# Reshaping a Nanobody Against a DUF2093 Domain-Containing Protein

The target is a DUF2093 domain-containing protein, and the surface covered by the starting nanobody had three parts. The first was a helical face with greasy Ala58 and Phe62 beside charged Glu59, Asp65 and Lys66. The second was a loop, Arg45-Tyr46-Trp47, offering a positive charge and two aromatic rings. The third was a small turn at Asp18 and Gly19. A binder here must satisfy charge and cover nonpolar surface within a short distance.

Every structure and every outcome below was computed by a model; none was measured in a laboratory.

Residues are counted straight along each chain, not by an antibody numbering scheme. Each candidate was built from the best design so far, called the parent, and replaced it only if it ranked higher.

Target sequence: MNRFEGSGNREAKIRYLDGDFQIVLPGSHVTCATSGKLIPLDELRYWSVARQEPYADAEASFEGDKRAGILPNQRR

Starting nanobody: QVQLVESGGGLVQAGGSLRLSCAASGYTSSIDLMGWFRQAPGKEREGVAAMRWDGGSTLYADSVKGRFTISRDKGKNTVYLQMDSLKPEDTATYYCAALVEGRSGHFKYHWGQGTQVTVSS

A model of the two together, with the target as the first chain:
């Protein structure tokens, strides 16, 4: 048990949806796209569907959106 | 649920000032962050300024730092954008945005209708 637990947690692969997310590959966490912080899946509350990016907090979410420029009715 | 109403846009000469307001109503207890984005015709939308609803932090685009100031009135659920030293390149539709917790626990942006700011030389 110890040797693989000592190597760290596995990053999940997630498909982000509006109001939900789907686990594509199992894992314990994802990495915030703007801050690099690890986000446990049970604490994941911020993400962009359009960019498929998770964020650690509101500030990280704004930083991601600040550069991407996504508006509700401009997807195509 | 959350409704955002912008006001304060208009036509102003370069070097002038405007103050935008955005009043939030409805299910406002779930707001985490409010701010402003802008989009000029033919260009990508960009984030301009935002602040945590609890007042903990403020964020600015580099292009507006030192010229724009975001603030809020706690009692009115209103965020303001003071825009000083305006330049023609600041011409855009300005959108208020709120990052709001939905029923699923997912924080999503809600958007206002936009208000036009035009800066003439």
């Amino acid at each position: 048990m110890n040797r693989f637990e000592g190597s760290g947690n596995r990053e999940a692969k997630i498909r982000y949806l509006d109001g939900d997310f789907q686990i594509v590959l199992p894992g314990s966490h994802v990495t915030c796209a703007t801050s690099g912080k690890l986000i446990p899946l049970d604490e994941l509350r911020y993400w962009s569907v359009a960019r498929q990016e998770p964020y650690a907090d509101a500030e990280a979410s704004f930083e991601g959106d600040k550069r991407a420029g996504i508006l509700p009715n401009q997807r195509r | 649920q959350v409704q955002l109403v912008e006001s304060g846009g208009g036509l102003v000469q370069a070097g002038g000032s405007l103050r935008l307001s955005c009043a939030a109503s409805g299910y406002t207890s779930s707001i985490d962050l409010m701010g402003w984005f802008r989009q000029a015709p033919g260009k990508e939308r960009e984030g301009v300024a935002a602040m945590r609803w609890d007042g903990g932090s403020t964020l600015y685009a580099d292009s507006v730092k030192g010229r724009f100031t975001i603030s809020r009135d706690k009692g009115k659920n209103t965020v303001y954008l003071q825009m000083d030293s305006l330049k023609p390149e600041d011409t855009a539709t300005y959108y208020c945005a709120a990052l709001v917790e939905g029923r699923s626990g997912h924080f999503k942006y809600h958007w206002g209708q936009g208000t036009q700011v035009t800066v003439s030389s």

## 1. Asp32Val, Ser104Thr and Gly105Lys

In the parent, Asp32 in CDR1 hydrogen-bonded to target Tyr46. In CDR3, the Ser104 side chain bonded to the backbone of Gly19, and the backbone of Gly105 bonded to Arg45. This candidate made all three changes.

The combination was predicted to be strongly damaging, and the parent was kept. The model could not settle on a binding pose, so no new contacts can be read. One likely contributor is Lys105, which brought a positive charge towards the target's positive Arg45.

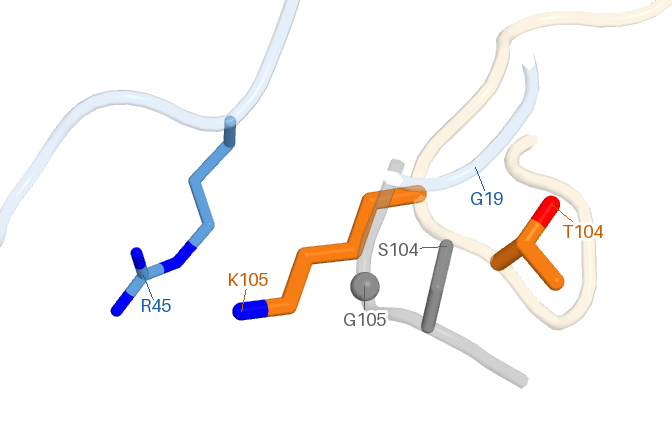
Ser104Thr and Gly105Lys near target Gly19 and Arg45, with the old side chains gray, the new ones orange and the target's residues blue. In every panel, a dashed line is a polar contact in that particular model; only those that persist from model to model count as bonds in the text.

## 2. Leu33Arg and Phe107Leu

Leu33 in CDR1 rested against target Ala58. Phe107 in CDR3 paired backbone to backbone with Arg45 and covered Arg45 and Tyr46. The candidate put a long, charged side chain at 33 and a smaller, non-aromatic one at 107.

It was less likely to bind, by the model, and was set aside. Arg33 did find partners: a hydrogen bond to Ser61, a salt bridge with Asp65 and contact with Phe62. But the whole pose shifted, and Leu107 kept only Tyr46. The new charge pairing probably did not repay the lost anchoring at Arg45.

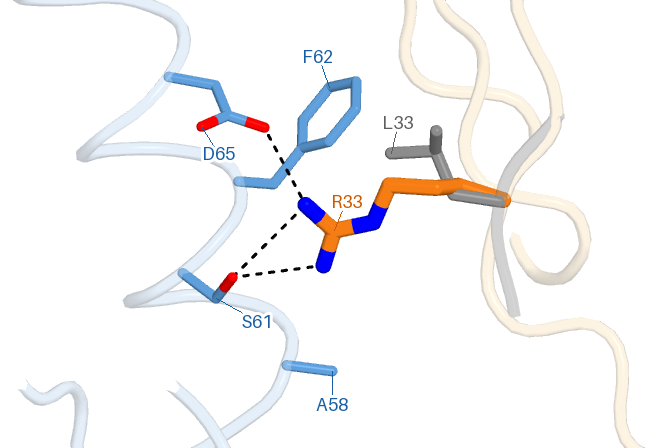
Leu33Arg near target Ala58, Ser61, Phe62 and Asp65, with the old binder laid onto the new pose.

## 3. Leu59Phe and Leu99Thr

Leu59 in CDR2 covered target Glu59 and Phe62, while Leu99 in CDR3 sat against Tyr46 and Ala58. One change added an aromatic ring; the other replaced a greasy side chain with a smaller, more polar one.

Predicted binding was greatly diminished, so the parent carried on. The model gave no reliable placement for either new residue. Threonine may simply have been too small and polar to replace leucine's nonpolar cover.

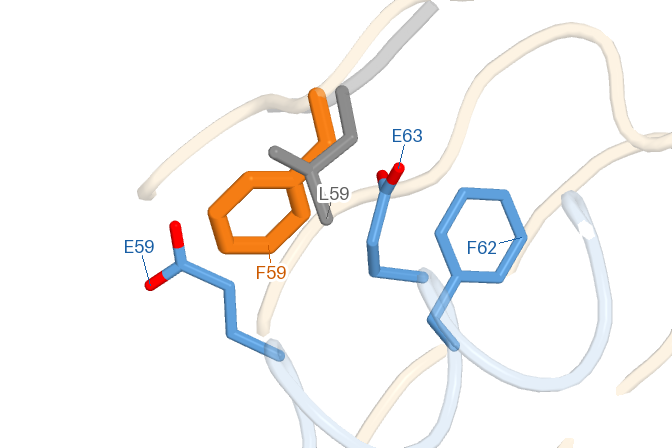
Leu59Phe near target Glu59, Phe62 and Glu63.

## 4. Ala50Tyr, His106Met and Tyr109Lys

Small Ala50 in CDR2 touched target Phe62. His106 in CDR3 was busier, hydrogen-bonding to Trp47 and to the backbone of Gly19 and Trp47. Tyr109 hydrogen-bonded to Asp65. All three were replaced together.

The modelled interface deteriorated severely, leaving the parent in place. With no trustworthy pose, the damage cannot be assigned to one change. Tyrosine is much larger than alanine, so crowding against Phe62 is a plausible factor.

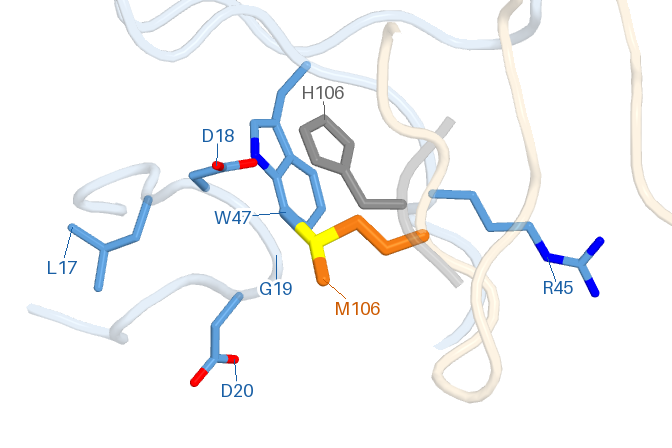
His106Met near target Gly19, Arg45 and Trp47.

## 5. Ser57Arg, Gly105Phe and Phe107Ser

Ser57 in CDR2 hydrogen-bonded to target Glu59. Gly105 and Phe107 both held Arg45 through their backbones, and the Phe107 ring also covered Tyr46. The candidate placed a positive charge at 57, a ring at 105 and a small polar group at 107.

By the model, this candidate was far less likely to bind, and it was not carried forward. The pose was again undetermined. Arg57 had a suitably charged neighbour in Glu59, but serine at 107 removed the ring that had covered Tyr46, which may have mattered more.

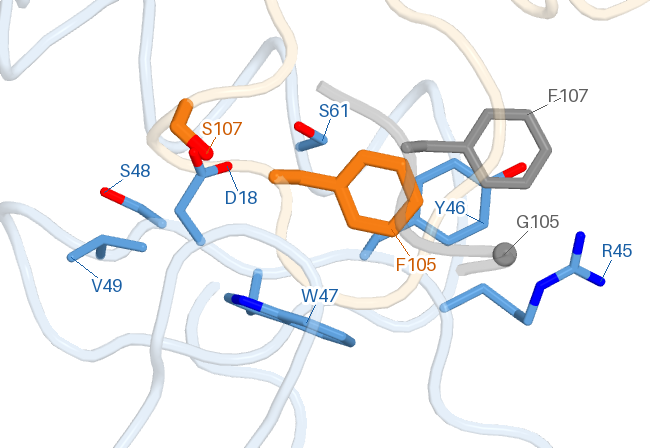
Phe107Ser and Gly105Phe near target Arg45, Tyr46 and Trp47, with the variant laid onto the earlier design's pose.

## 6. Leu33Phe and Gly105His

This candidate returned to Leu33, the neighbour of target Ala58, and to Gly105, whose backbone bonded to Arg45. Both changes introduced larger, ring-bearing side chains.

The pair was predicted to be damaging, and the parent stayed. Phe33 actually widened its contact to Ala58, Glu59 and Phe62, and His105 lay against Arg45. The backbone bond from position 105 disappeared, however, as did Ser104's contact with Gly19. More greasy contact at 33 apparently could not offset those polar losses.

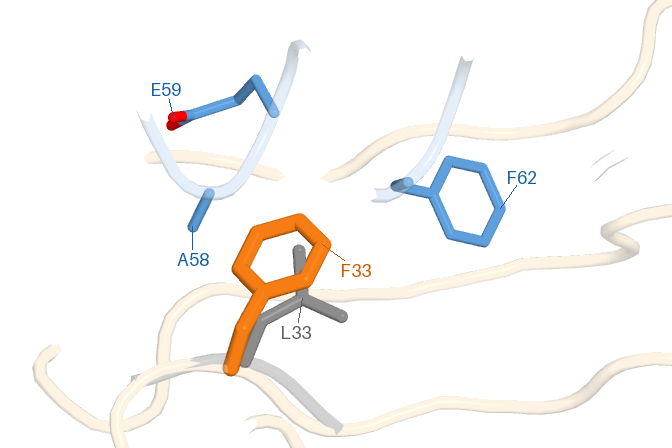
Leu33Phe near target Ala58, Glu59 and Phe62.

## 7. Ala50Phe, Ser57Asn and His106Ser

Here Ala50, beside target Phe62, became a large ring. Ser57, bonded to Glu59, became another polar residue, and His106, which engaged Gly19 and Trp47, became much smaller.

Predicted binding fell sharply and the parent was retained. No dependable pose emerged. Serine has no ring to lie against Trp47, which is one reasonable explanation among several.

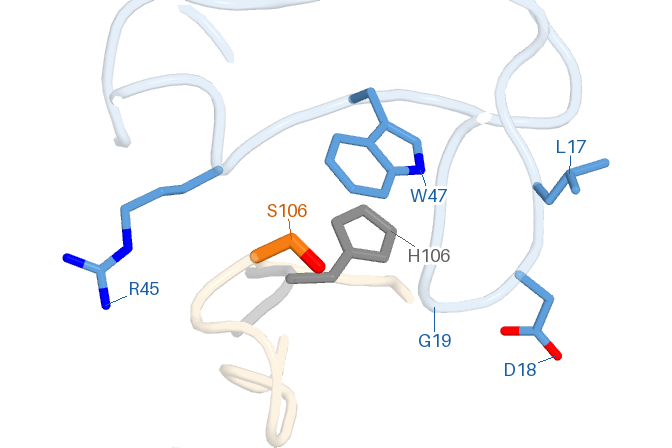
His106Ser near target Gly19, Arg45 and Trp47.

## 8. Ser57Gly and Leu99Arg

Ser57 again supplied the hydrogen bond to target Glu59, and Leu99 the nonpolar contact with Tyr46 and Ala58. Glycine removed the first side chain; arginine put a long positive charge in place of the second.

The model judged this strongly damaging, so nothing was adopted. The binding pose was too uncertain to interpret. A charge at 99 probably suited the nonpolar side of Ala58 poorly.

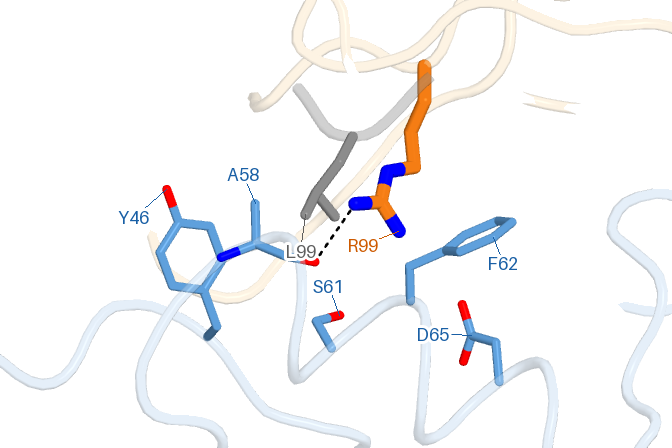
Leu99Arg near target Tyr46, Ala58 and Phe62.

## 9. Glu101Arg, Ser104Thr and Tyr109Phe

Glu101 in CDR3 formed a salt bridge with target Arg45. Ser104 bonded to the backbone of Gly19, and Tyr109 to Asp65. The candidate reversed the charge at 101, altered Ser104 and took the hydroxyl off Tyr109.

The modelled interface became much worse, and the parent remained. Its pose could not be resolved. Arginine facing Arg45 would set like charges against each other, the clearest liability in this set.

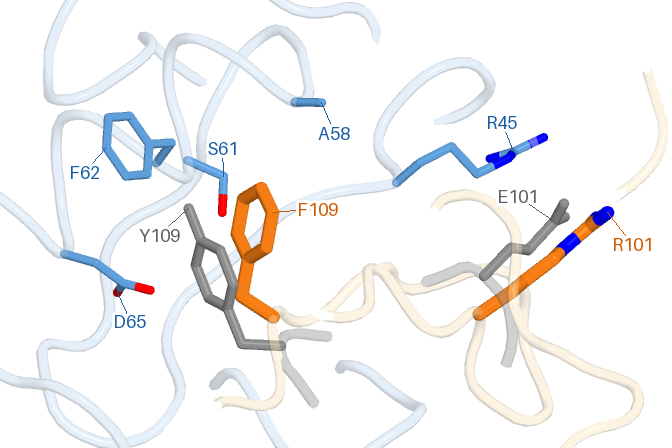
Tyr109Phe and Glu101Arg near target Arg45 and Asp65.

## 10. Ala50Trp, Leu59Asp and His106Tyr

This candidate placed the largest natural side chain at 50, beside target Phe62. It put a negative charge at 59, where leucine had covered Glu59 and Phe62, and swapped one ring for another at 106, next to Gly19 and Trp47.

It was far less likely to bind, by the model, and was dropped. Once more there was no firm pose. Aspartate at 59 would repel Glu59 and offer little to greasy Phe62.

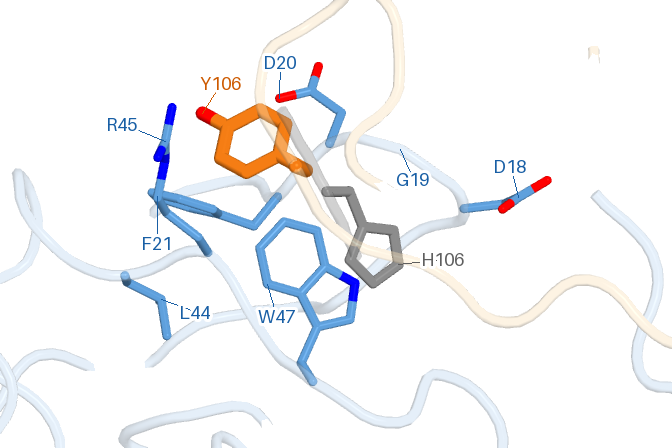
His106Tyr near target Gly19, Phe21 and Trp47.

## 11. Met34Ile and His106Phe

Met34 in CDR1 had no steady contact with the target. His106 still held its hydrogen bonds at Gly19 and Trp47. Phenylalanine kept a ring at 106 but gave up the ability to make those bonds.

The pair was predicted to be advantageous and became the new parent. Phe106 now lay against Asp20, Phe21 and Trp47, while Ser104 lost its contacts with Gly19. A nonpolar ring probably suits the aromatic surface of Phe21 and Trp47, though Met34Ile was not tested apart.

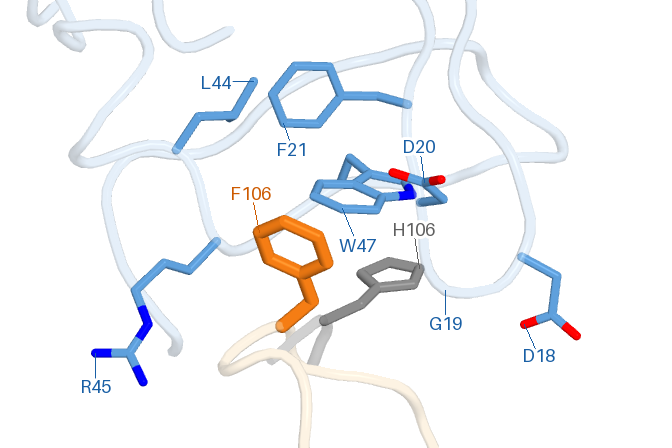
His106Phe near target Asp20, Phe21 and Trp47.

## 12. Thr58Pro, Arg103Pro and His110Asp

None of these three residues, one in CDR2 and two in CDR3, steadily touched the target. The candidate introduced two prolines and an acid.

Together they were predicted to boost binding, and all three joined the parent. None gained a contact, and Ser57 lost its hydrogen bond to Glu59. The contacts therefore do not explain the gain; proline's restricted backbone might have steadied the loops, but that remains a guess.

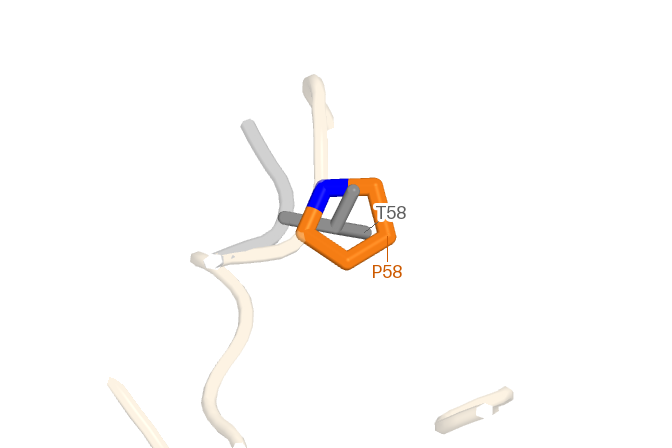
Thr58Pro, with no target residue close enough to be drawn.

## 13. Leu33Ile, Leu59Thr and Phe106Tyr

In the new parent, Leu33 touched target Ala58 and Phe62, Leu59 covered Glu59 and Phe62, and Phe106 lay on Asp20, Phe21, Arg45 and Trp47. The candidate made modest changes in shape and polarity at all three.

It was nonetheless predicted to be strongly damaging, and was rejected. Ile33 kept both neighbours, Tyr106 kept its four and added Gly19, and Thr59 bonded to Lys66 while losing Glu59. These small differences do not account for so large a fall.

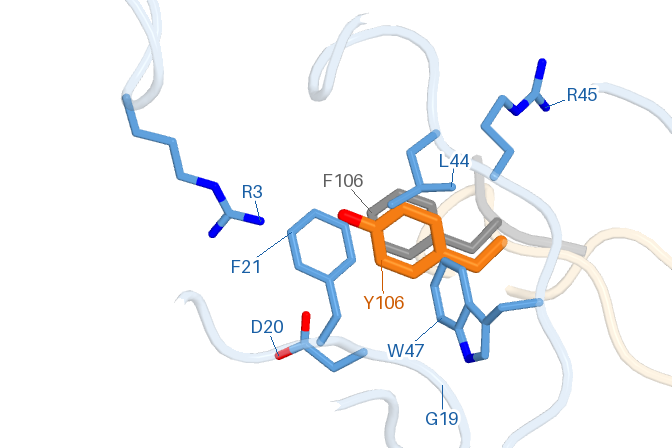
Phe106Tyr near target Gly19, Phe21, Arg45 and Trp47.

## 14. Asp32Tyr, Arg52Lys and Glu101Gln

Asp32 bonded to target Tyr46, Arg52 in CDR2 formed a salt bridge with Glu59, and Glu101 formed another with Arg45. Only the lysine kept the original charge.

Predicted binding dropped heavily, so the parent was unchanged. The model found no secure pose. Neutral glutamine cannot form a salt bridge with Arg45, a likely part of the cost.

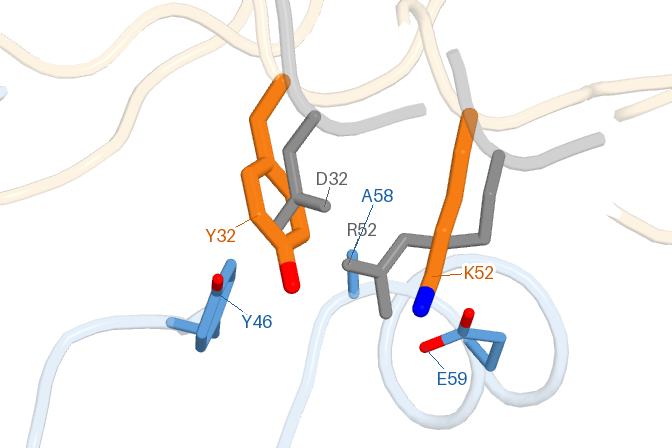
Asp32Tyr and Arg52Lys near target Tyr46, Ala58 and Glu59.

## 15. Asp32Glu, Phe107Leu and Lys108Glu

Asp32 became the longer acid. Phe107, paired with target Arg45 and resting on Tyr46, became leucine. Lys108, in a salt bridge with Asp18, had its charge reversed.

The candidate was much less likely to bind, by the model, and the parent held. No clear pose was produced. Glu108 would repel Asp18 where lysine had attracted it.

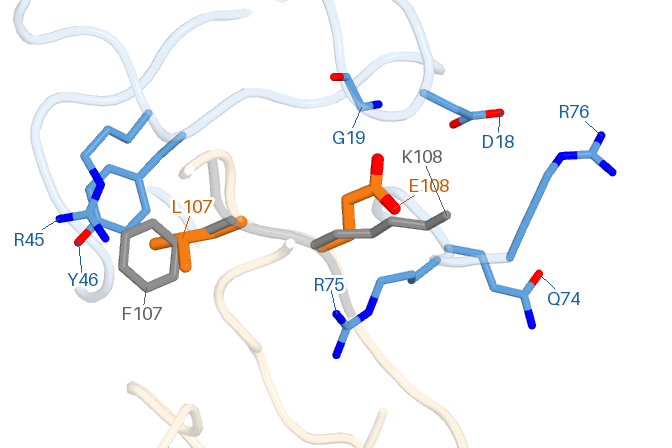
Phe107Leu and Lys108Glu near target Asp18, Arg45 and Tyr46.

## 16. Asp32Glu, Tyr109Lys and Asp110His

Glutamate was tried at 32 again. Tyr109, bonded to target Asp65, became lysine, and Asp110, which touched nothing, went back to the starting histidine.

The set was predicted to be severely damaging and was not kept. Yet Glu32 held its bond to Tyr46 and also touched Ala58, while Lys109 formed a salt bridge with Asp65. On contacts alone this looked sound, so the result stays unexplained.

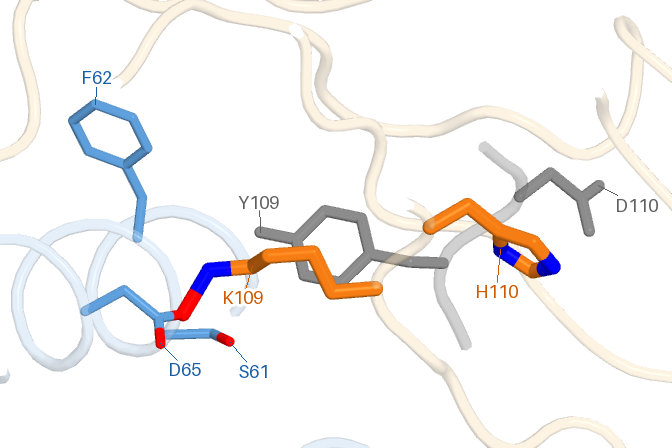
Tyr109Lys and Asp110His near target Ser61, Phe62 and Asp65.

## 17. Arg52Lys, Leu99Tyr and Gly105Ser

Arg52 paired with target Glu59, Leu99 covered Tyr46 and Ala58, and Gly105 bonded to Arg45 through its backbone. The candidate kept the charge at 52, added a polar ring at 99 and a small side chain at 105.

The modelled interface deteriorated, and the parent was retained. Tyr99 gained a hydrogen bond to Ser61, and Ser105 kept the backbone bond. Lys52 touched Glu59 without a salt bridge, and Glu101 lost its own with Arg45. Those lost charge pairs probably outweighed the gain.

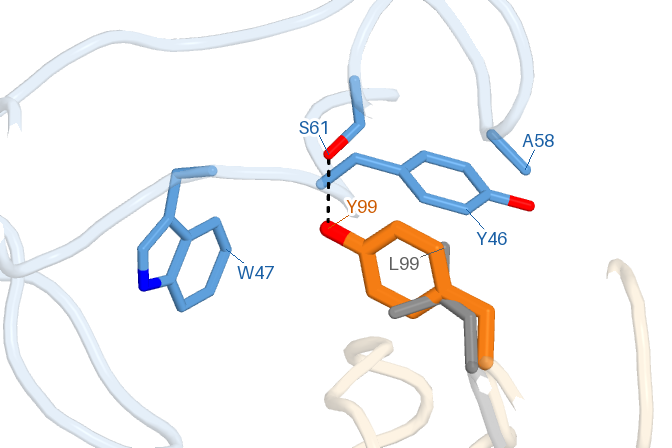
Leu99Tyr near target Tyr46, Ala58 and Ser61.

## 18. Asp32Glu, Gly55Ser and Ser57Lys

Asp32 bonded to target Tyr46, while Gly55 and Ser57 in CDR2 had no steady contact. Glutamate at 32 now came with a serine and a lysine.

This combination was predicted to be advantageous and replaced the parent. Glu32 kept its bond and touched both Tyr46 and Ala58, perhaps thanks to its longer side chain. Ser55 and Lys57 touched nothing steadily. Since glutamate had also appeared in two failed sets, the gain cannot be credited to it alone.

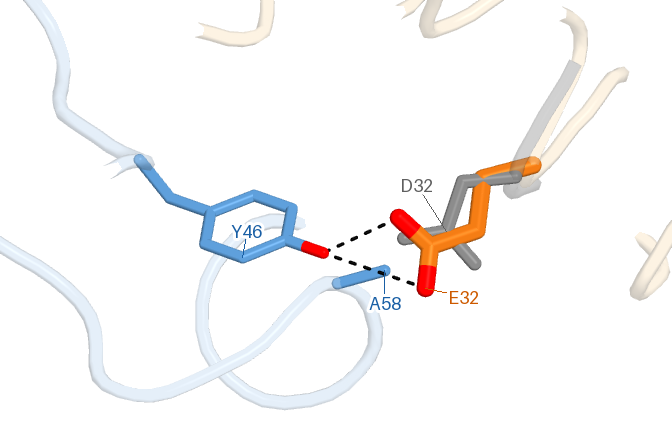
Asp32Glu near target Tyr46 and Ala58.

## The best design

The last candidate was the overall best, predicted to bind far better than the starting nanobody, with a confident modelled interface. It combined the changes of candidates 11, 12 and 18.

Final nanobody: QVQLVESGGGLVQAGGSLRLSCAASGYTSSIELIGWFRQAPGKEREGVAAMRWDSGKPLYADSVKGRFTISRDKGKNTVYLQMDSLKPEDTATYYCAALVEGPSGFFKYDWGQGTQVTVSS

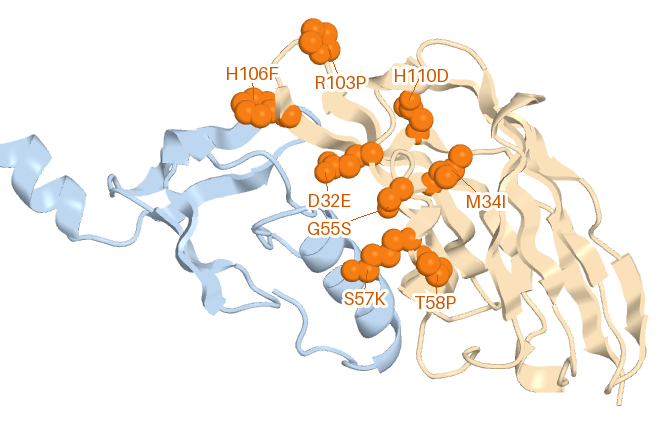
The whole final complex, with the target pale blue, the binder pale orange and the side chains that differ from the start as orange spheres.

## What this target wants from a binder

The predictions favor nonpolar cover over the helix: a small residue at 50 and leucines at 33, 59 and 99, facing Ala58 and Phe62. Every replacement tried there ranked lower, though always alongside other changes.

Around the Arg45 loop, they favor an acid at 101, phenylalanine at 107 and glycine at 105, whose backbone bonds to Arg45. Phenylalanine at 106 suits Phe21 and Trp47; methionine, serine and tyrosine all sat in failing sets. An acid at 32 keeps the Tyr46 bond, with glutamate favored only in the last combination.

Lysine at 108 matches Asp18, and tyrosine at 109 serves Asp65. Glu44, never varied, pairs with Arg75 in the final model. Position 52 is less certain: lysine fared poorly there, but the final model shows no steady contact from Arg52.

The patterns to avoid are like charges facing Arg45 or Asp18, bulk at 50, and polar or charged substitutes for the leucines. Contacts are only a partial guide, since some candidates kept most of them and still ranked far lower.